# Designing a minibinder against ParB

The target is the chromosome partitioning protein ParB from Eubacteriales, possibly a single domain of it.

Target sequence: MDEGRIALTPAVELSYLTHEEQQALLNEIEYADATPSLSQAQRLRGFSRQGRLNADVIFAVMSEEKANQKEQIRFPKEEIQKYFPKSYTGKDMQNTILKLLEKWQRQRERNAREER

Starting binder sequence: SSVENYETTLKLFKIYLKKLKSSGKKGKSVKFGLKHIEPYVERVKEAAKESGEKELAEIAEKLLELLKEVLA

All structures here were computed, and whether a mutation strengthened, weakened or maintained binding was likewise predicted rather than measured.

## Helix 2 and the target's N-terminal segment

Design 1 changed the binder's valine 30 to aspartate and valine 44 to alanine. Both lay in helix 2, and neither valine made lasting contact with the target. Predicted recognition of ParB was better than for the starting binder, and this design became the reference, the basis for further mutations. Asp30 lay against the target's Arg5 and Leu8 and hydrogen-bonded to the backbone of Ala7 and Leu8, while Ala44 stayed out of contact. A carboxylate suits exposed backbone NH groups, which may explain the gain, though neither mutation was tested alone.

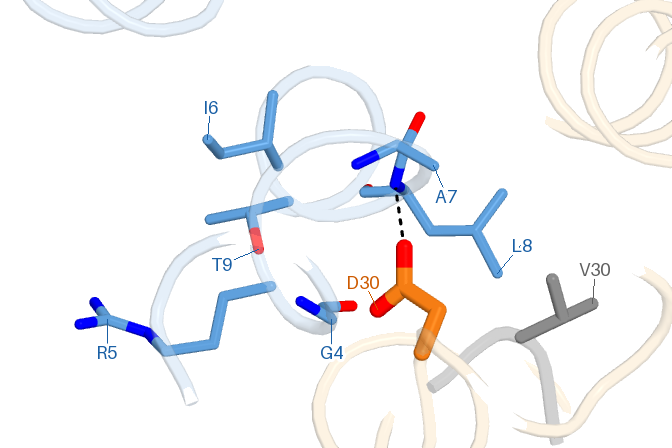
Valine 30 to aspartate near the target's Arg5, Ala7 and Leu8, with the old side chain gray, the new one orange and target residues blue. These views use one predicted model apiece and draw its polar contacts as dashes; the text counts only contacts that most of the models share.

Design 2 changed the binder's aspartate 30 to glutamate and histidine 36 to phenylalanine. Asp30 had made those backbone bonds, and His36, also in helix 2, had touched the target's Val12. The variant was judged likely to bind about as well as the reference, which stayed in place. Glu30 made no consistent contact, whereas Phe36 reached the target's Val12 and Tyr16. Either a gain offset a loss, or neither mattered much.

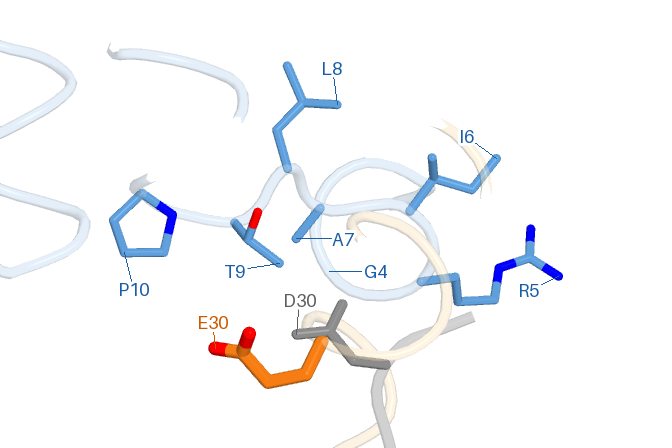
Aspartate 30 to glutamate beside the target's Arg5, Ala7 and Leu8.

Design 3 paired aspartate 30 to glutamate with leucine 12 to isoleucine. The binder's Leu12, in helix 1, had rested against the target's Leu14, Gln22 and Leu26. The modelled complex was about as tight as the reference, and neither mutation was kept. Ile12 retained those partners and added the target's Ala11, while Glu30 bonded to the backbone of its Ala7. Both mutations preserved side-chain character, probably explaining the tolerance.

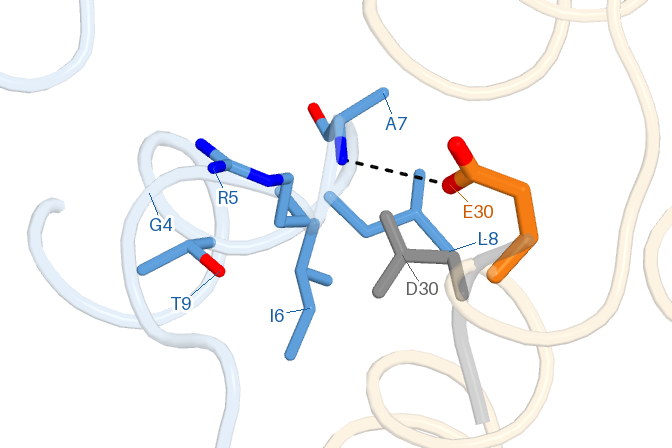
Aspartate 30 to glutamate, with the target's Gly4 through Thr9.

## The face of helix 1 and its neighbors

Design 4 changed only the binder's leucine 12 to glycine, removing the side chain that met the target's Leu14, Gln22 and Leu26. Predicted binding strength fell sharply, and the mutation was dropped. No reliable bound arrangement emerged. Unlike isoleucine, glycine offers no hydrophobic side chain to this patch, and it also destabilizes helices; either effect could have contributed.

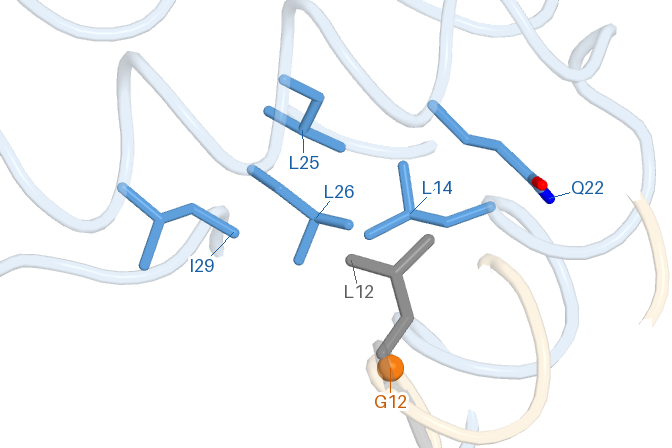
Leucine 12 to glycine, overlaid on the earlier pose, with the target's Leu14, Gln22, Leu25, Leu26 and Ile29.

Design 5 changed phenylalanine 13 to leucine and lysine 19 to tyrosine, both in the binder's helix 1. Phe13 had covered the target's Ala11 and Ser15, and Lys19 had hydrogen-bonded to its Thr35. Recognition was predicted to be far poorer, so the reference stood. The binder could not be placed with confidence. Leucine may have covered less surface than the ring, or tyrosine may have fitted badly beside Thr35.

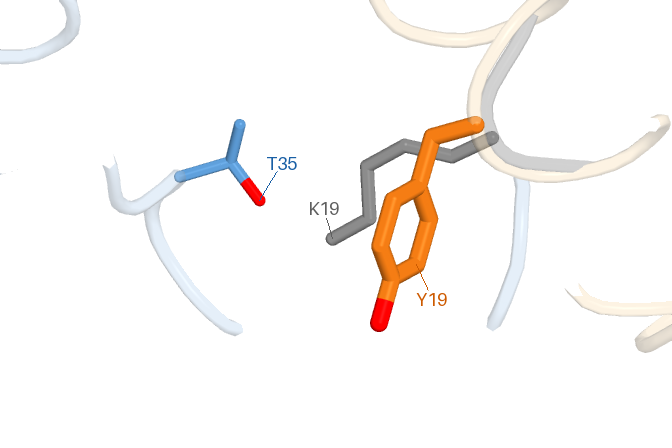
Lysine 19 to tyrosine, overlaid on the earlier pose, beside the target's Thr35.

Design 6 changed the binder's threonine 9 to leucine and aspartate 30 to glutamine. Thr9, in helix 1, had touched the target's Ser15 and hydrogen-bonded with its Gln22, while Asp30 had engaged the backbone of its Ala7 and Leu8. The variant was expected to bind much less avidly than the reference and was discarded. Its position on ParB was uncertain. Losing the threonine hydroxyl and losing the charge at position 30 were both plausible causes.

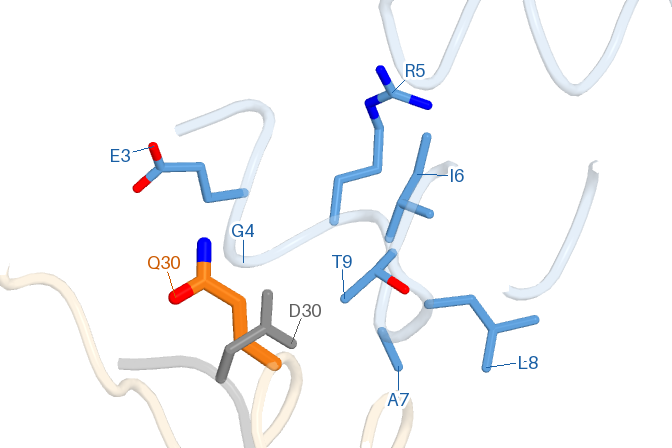
Aspartate 30 to glutamine near the target's Arg5, Ala7 and Leu8.

Design 7 changed the binder's phenylalanine 13 to valine and isoleucine 37 to leucine. Phe13 had lain over the target's Ala11 and Ser15, and Ile37, in helix 2, against its Leu8 and Val12. The complex was predicted to be far weaker than the reference, which remained unchanged. No dependable binding geometry was found. As in design 5, a smaller residue had replaced Phe13, suggesting that the ring mattered, although each time a second mutation clouded the inference.

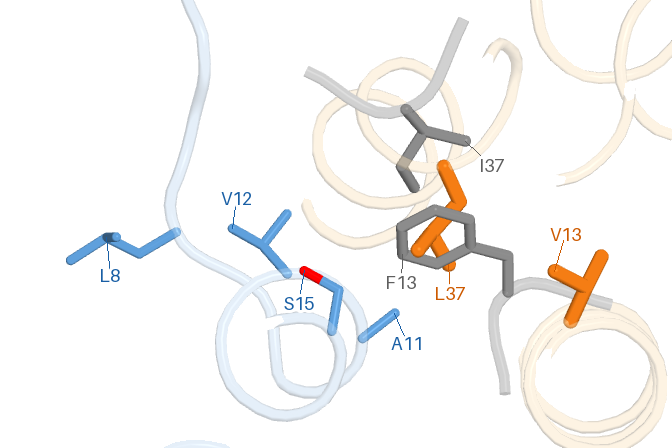
Phenylalanine 13 to valine and isoleucine 37 to leucine, with the target's Leu8, Ala11, Val12 and Ser15.

## Around the target's Leu8, Gln22 and Thr35

Design 8 changed the binder's leucine 20 to phenylalanine and glycine 33 to alanine. Leu20, in helix 1, had contacted the target's Leu8, while Gly33, in helix 2, had only grazed Leu8 and Val12. Computed binding strength grew, and this design became the reference. Phe20 stayed on the target's Leu8, and Ala33 settled against Leu8 and Thr9. Among other shifts, the binder's His36 gained a hydrogen bond to the target's Ser15, and Lys19 lost its bond to the target's Thr35 but reached Ile6. The pair probably enclosed Leu8 more snugly, and alanine may also have steadied the helix.

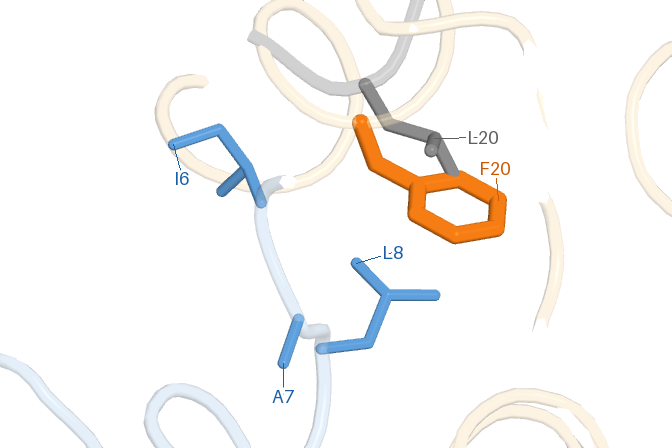
Leucine 20 to phenylalanine beside the target's Ile6, Ala7 and Leu8.

Design 9 changed the binder's threonine 9 to tyrosine and lysine 25 to glutamine. Thr9 had touched the target's Ser15 and bonded with its Gln22, and Lys25, in the loop between helices 1 and 2, had contacted its Arg5. Predicted recognition was much poorer, and both mutations were abandoned. The model gave no trustworthy complex. Together with design 6, this hinted that position 9 needs a small polar residue, though neither design isolated it.

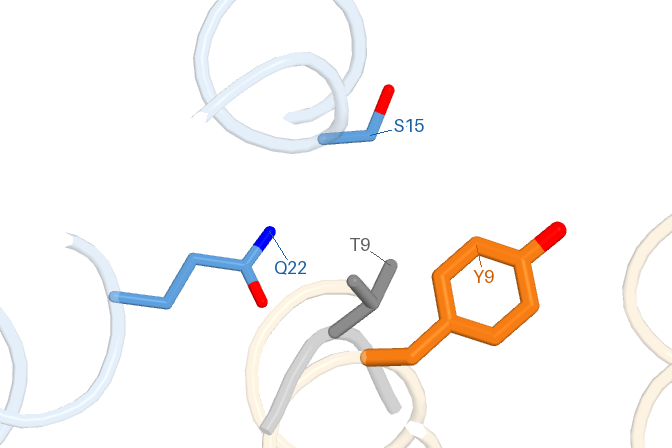
Threonine 9 to tyrosine, overlaid on the earlier pose, with the target's Ser15 and Gln22.

Design 10 changed the binder's tyrosine 16 to glutamine. From helix 1, Tyr16 had contacted the target's Ile6, Pro10, Ala11, Leu14 and Thr35 and hydrogen-bonded to the backbone of Pro36. The variant was judged likely to bind far less avidly than the reference and was set aside. It could not be docked convincingly. Glutamine can form hydrogen bonds, but it presumably could not replace a ring that filled a largely nonpolar site while holding a hydroxyl at its far end.

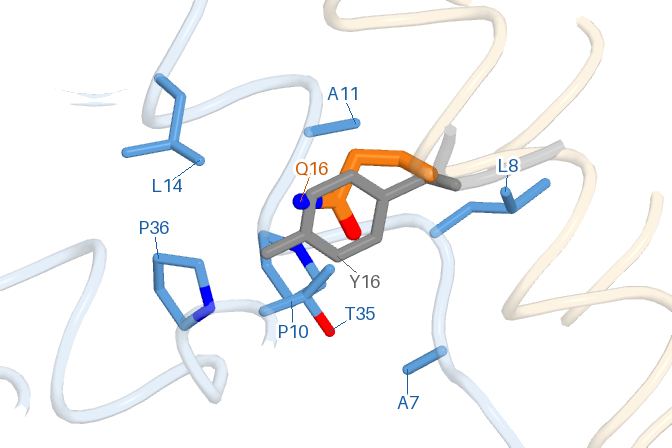
Tyrosine 16 to glutamine, overlaid on the earlier pose, with the target's Pro10, Ala11, Leu14, Thr35 and Pro36.

Design 11 changed the binder's aspartate 30 to methionine and alanine 33 to phenylalanine. Asp30 had bonded to the backbone of the target's Leu8, and Ala33 had sat against its Leu8 and Thr9. The modelled complex was much less tight, so the reference was retained. Met30 made no lasting contact. Phe33 kept alanine's partners, but the binder's Leu17, Lys19 and His36 lost contact with the target's Leu8, Ile6 and Val12, respectively, although Lys19 regained its bond to Thr35. The large ring may have wedged the surfaces apart, with the lost aspartate bond possibly adding to the cost.

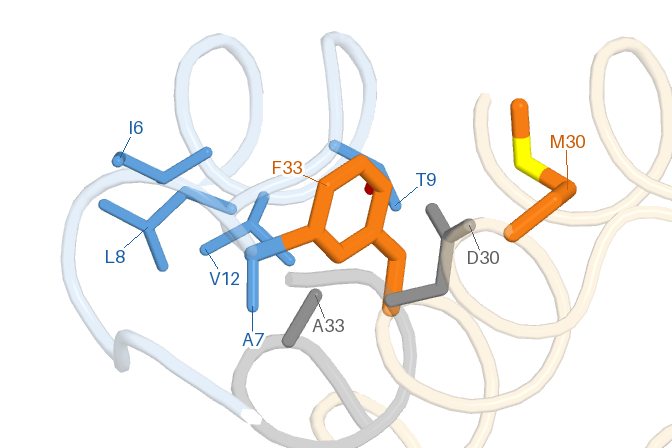
Alanine 33 to phenylalanine and aspartate 30 to methionine, with the target's Ala7, Leu8, Thr9 and Val12.

Design 12 changed the binder's tyrosine 16 to tryptophan and lysine 19 to valine. Tyr16 had occupied the site between the target's Pro10, Leu14 and Pro36, and Lys19 had lain along its Ile6 and Thr35. Predicted binding strength shrank greatly, and neither mutation was adopted. No clear binding mode remained. Tryptophan is bulkier than tyrosine and lacks its hydroxyl, while valine is short and poorly suited to helices, so either could have been responsible.

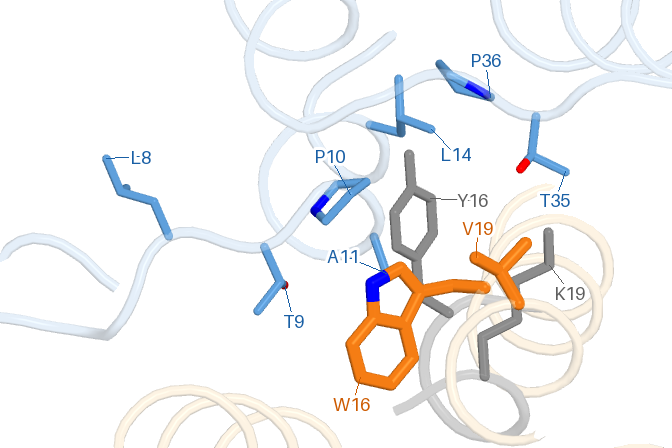
Tyrosine 16 to tryptophan and lysine 19 to valine, with the target's Pro10, Ala11, Leu14, Thr35 and Pro36.

## The rim near the target's Leu26 and Val12

Design 13 changed the binder's lysine 11 to phenylalanine. In helix 1, Lys11 had leaned on the target's Leu26. Recognition was computed to be far poorer, leaving the reference as it was. The binder's placement became unreliable. Phenylalanine might seem a natural partner for leucine, and the contacts did not explain this result.

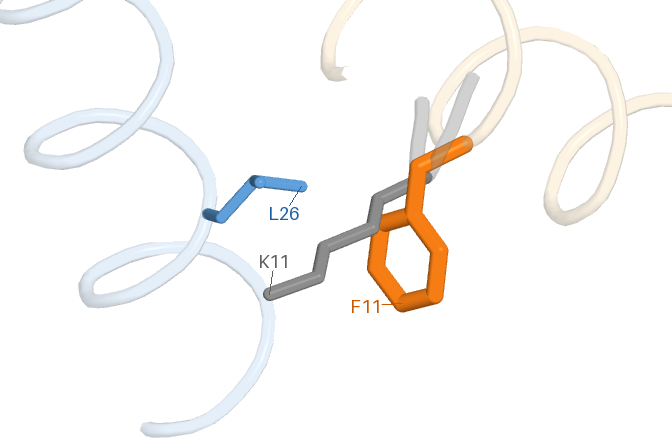
Lysine 11 to phenylalanine beside the target's Leu26.

Design 14 changed the binder's histidine 36 to tryptophan. His36 had touched the target's Val12 and hydrogen-bonded to its Ser15. The variant was expected to bind about as well as the reference and did not replace it. Trp36 spread over the target's Val12, Ser15 and Tyr16 without the hydrogen bond. With phenylalanine also tolerated in design 2, this position appeared to accept various rings without rewarding extra size.

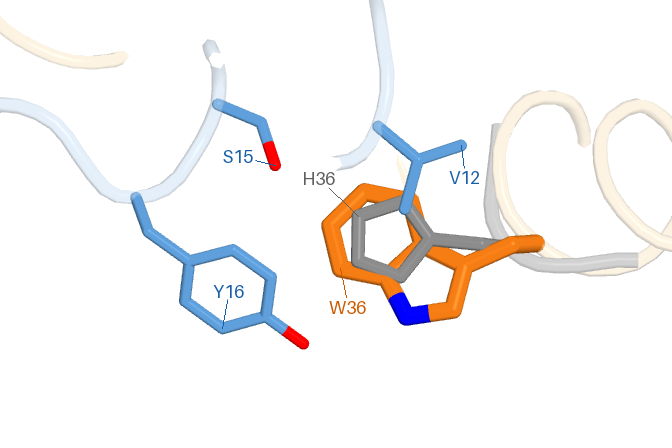
Histidine 36 to tryptophan, with the target's Val12, Ser15 and Tyr16.

## Along helix 1, from the target's Pro36 to His19

Design 15 changed the binder's tyrosine 16 to methionine and leucine 34 to lysine. Tyr16 had spanned the site from the target's Pro10 to Pro36, and Leu34, in helix 2, had touched its Leu8. The complex was predicted to be far looser than the reference and was not pursued. Met16 still met the target's Pro10, Ala11 and Thr35 but not Ile6, Leu14 or Pro36, and Lys34 made no sustained contact. The binder's Thr8 and Thr9 also lost hydrogen bonds to the target's Gln22. Weakening two hydrophobic anchors may have shifted the whole binder.

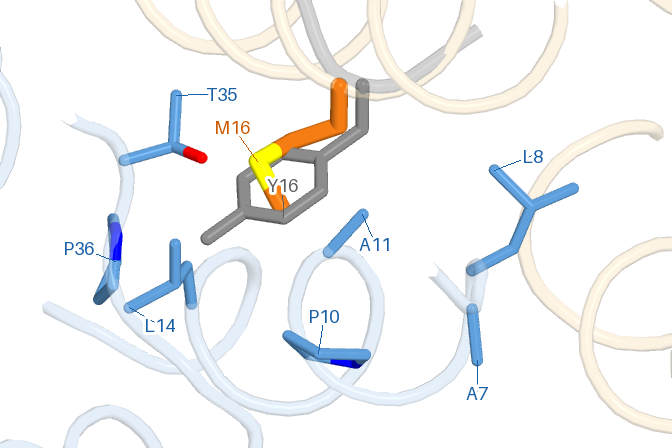
Tyrosine 16 to methionine, with the target's Pro10, Ala11, Leu14, Thr35 and Pro36.

Design 16 combined tyrosine 16 to methionine with leucine 12 to aspartate. The binder's Tyr16 had bonded to the backbone of the target's Pro36, and Leu12 had nestled against its Gln22, Leu25 and Leu26. Computed binding strength dropped steeply, and the reference again stood. No credible bound structure was obtained. Besides removing the tyrosine ring, this design put a charge against leucines, which was probably costly.

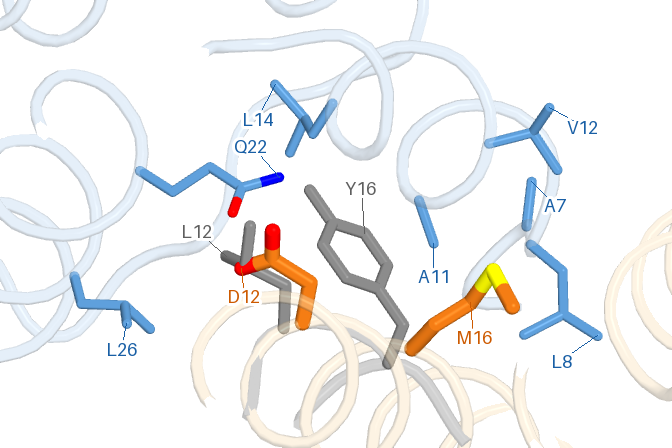
Tyrosine 16 to methionine and leucine 12 to aspartate, overlaid on the earlier pose, with the target's Ala11, Leu14, Gln22 and Leu26.

Design 17 changed the binder's asparagine 5 to leucine. Near the start of helix 1, Asn5 had only brushed the target's His19 and Gln22. Predicted recognition was better, and this design became the reference. Leu5 rested against the target's His19. Leucine probably offered the histidine ring a better nonpolar surface, and it also favors helices more than asparagine does.

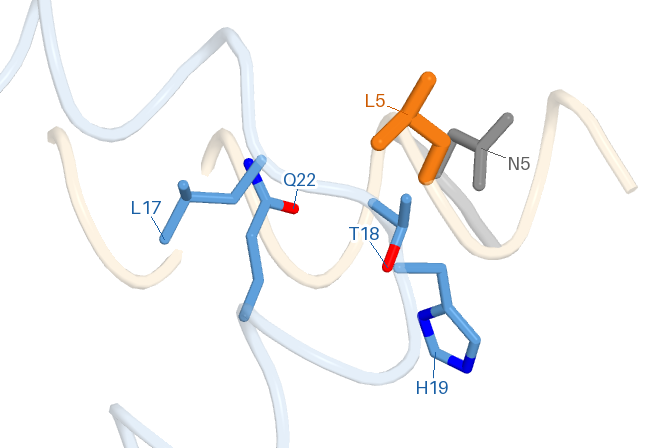
Asparagine 5 to leucine, with the target's Leu17, Thr18, His19 and Gln22.

## The whole interface

Design 17 was the best overall, with a confidently modelled interface and far better predicted binding than the starting binder. It carried asparagine 5 to leucine, leucine 20 to phenylalanine, valine 30 to aspartate, glycine 33 to alanine and valine 44 to alanine.

Final binder sequence: SSVELYETTLKLFKIYLKKFKSSGKKGKSDKFALKHIEPYVERAKEAAKESGEKELAEIAEKLLELLKEVLA

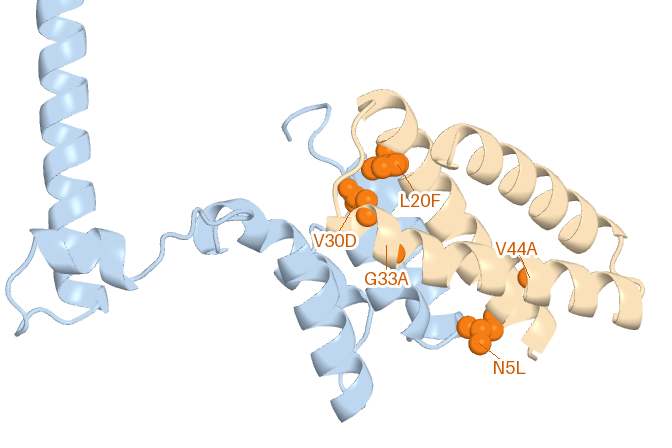
The final complex, with the target pale blue, the binder pale orange and side chains that differ from the start as orange spheres.

The predictions favored a binder anchored by helix 1, with tyrosine at position 16 reaching the target's Pro36 backbone and leucine or isoleucine at 12 against the target's Leu26. Leucine at 5 suited the target's His19. Less direct evidence supported phenylalanine at 13 and threonine at 9, beside the target's Ser15.

Around the target's Leu8, the favored binder had phenylalanine at 20, a small alanine at 33, leucine at 34 and an acidic residue at 30 near the target backbone, though these were tested only in pairs of mutations. Position 36 accepted several aromatic rings.

The predictions argued most clearly against glycine at binder position 12, glutamine at 16 and phenylalanine in place of Lys11. With less certainty, they also disfavored other replacements for Tyr16, smaller residues at 13, bulk at 9 or 33, and charge at 12 or 34.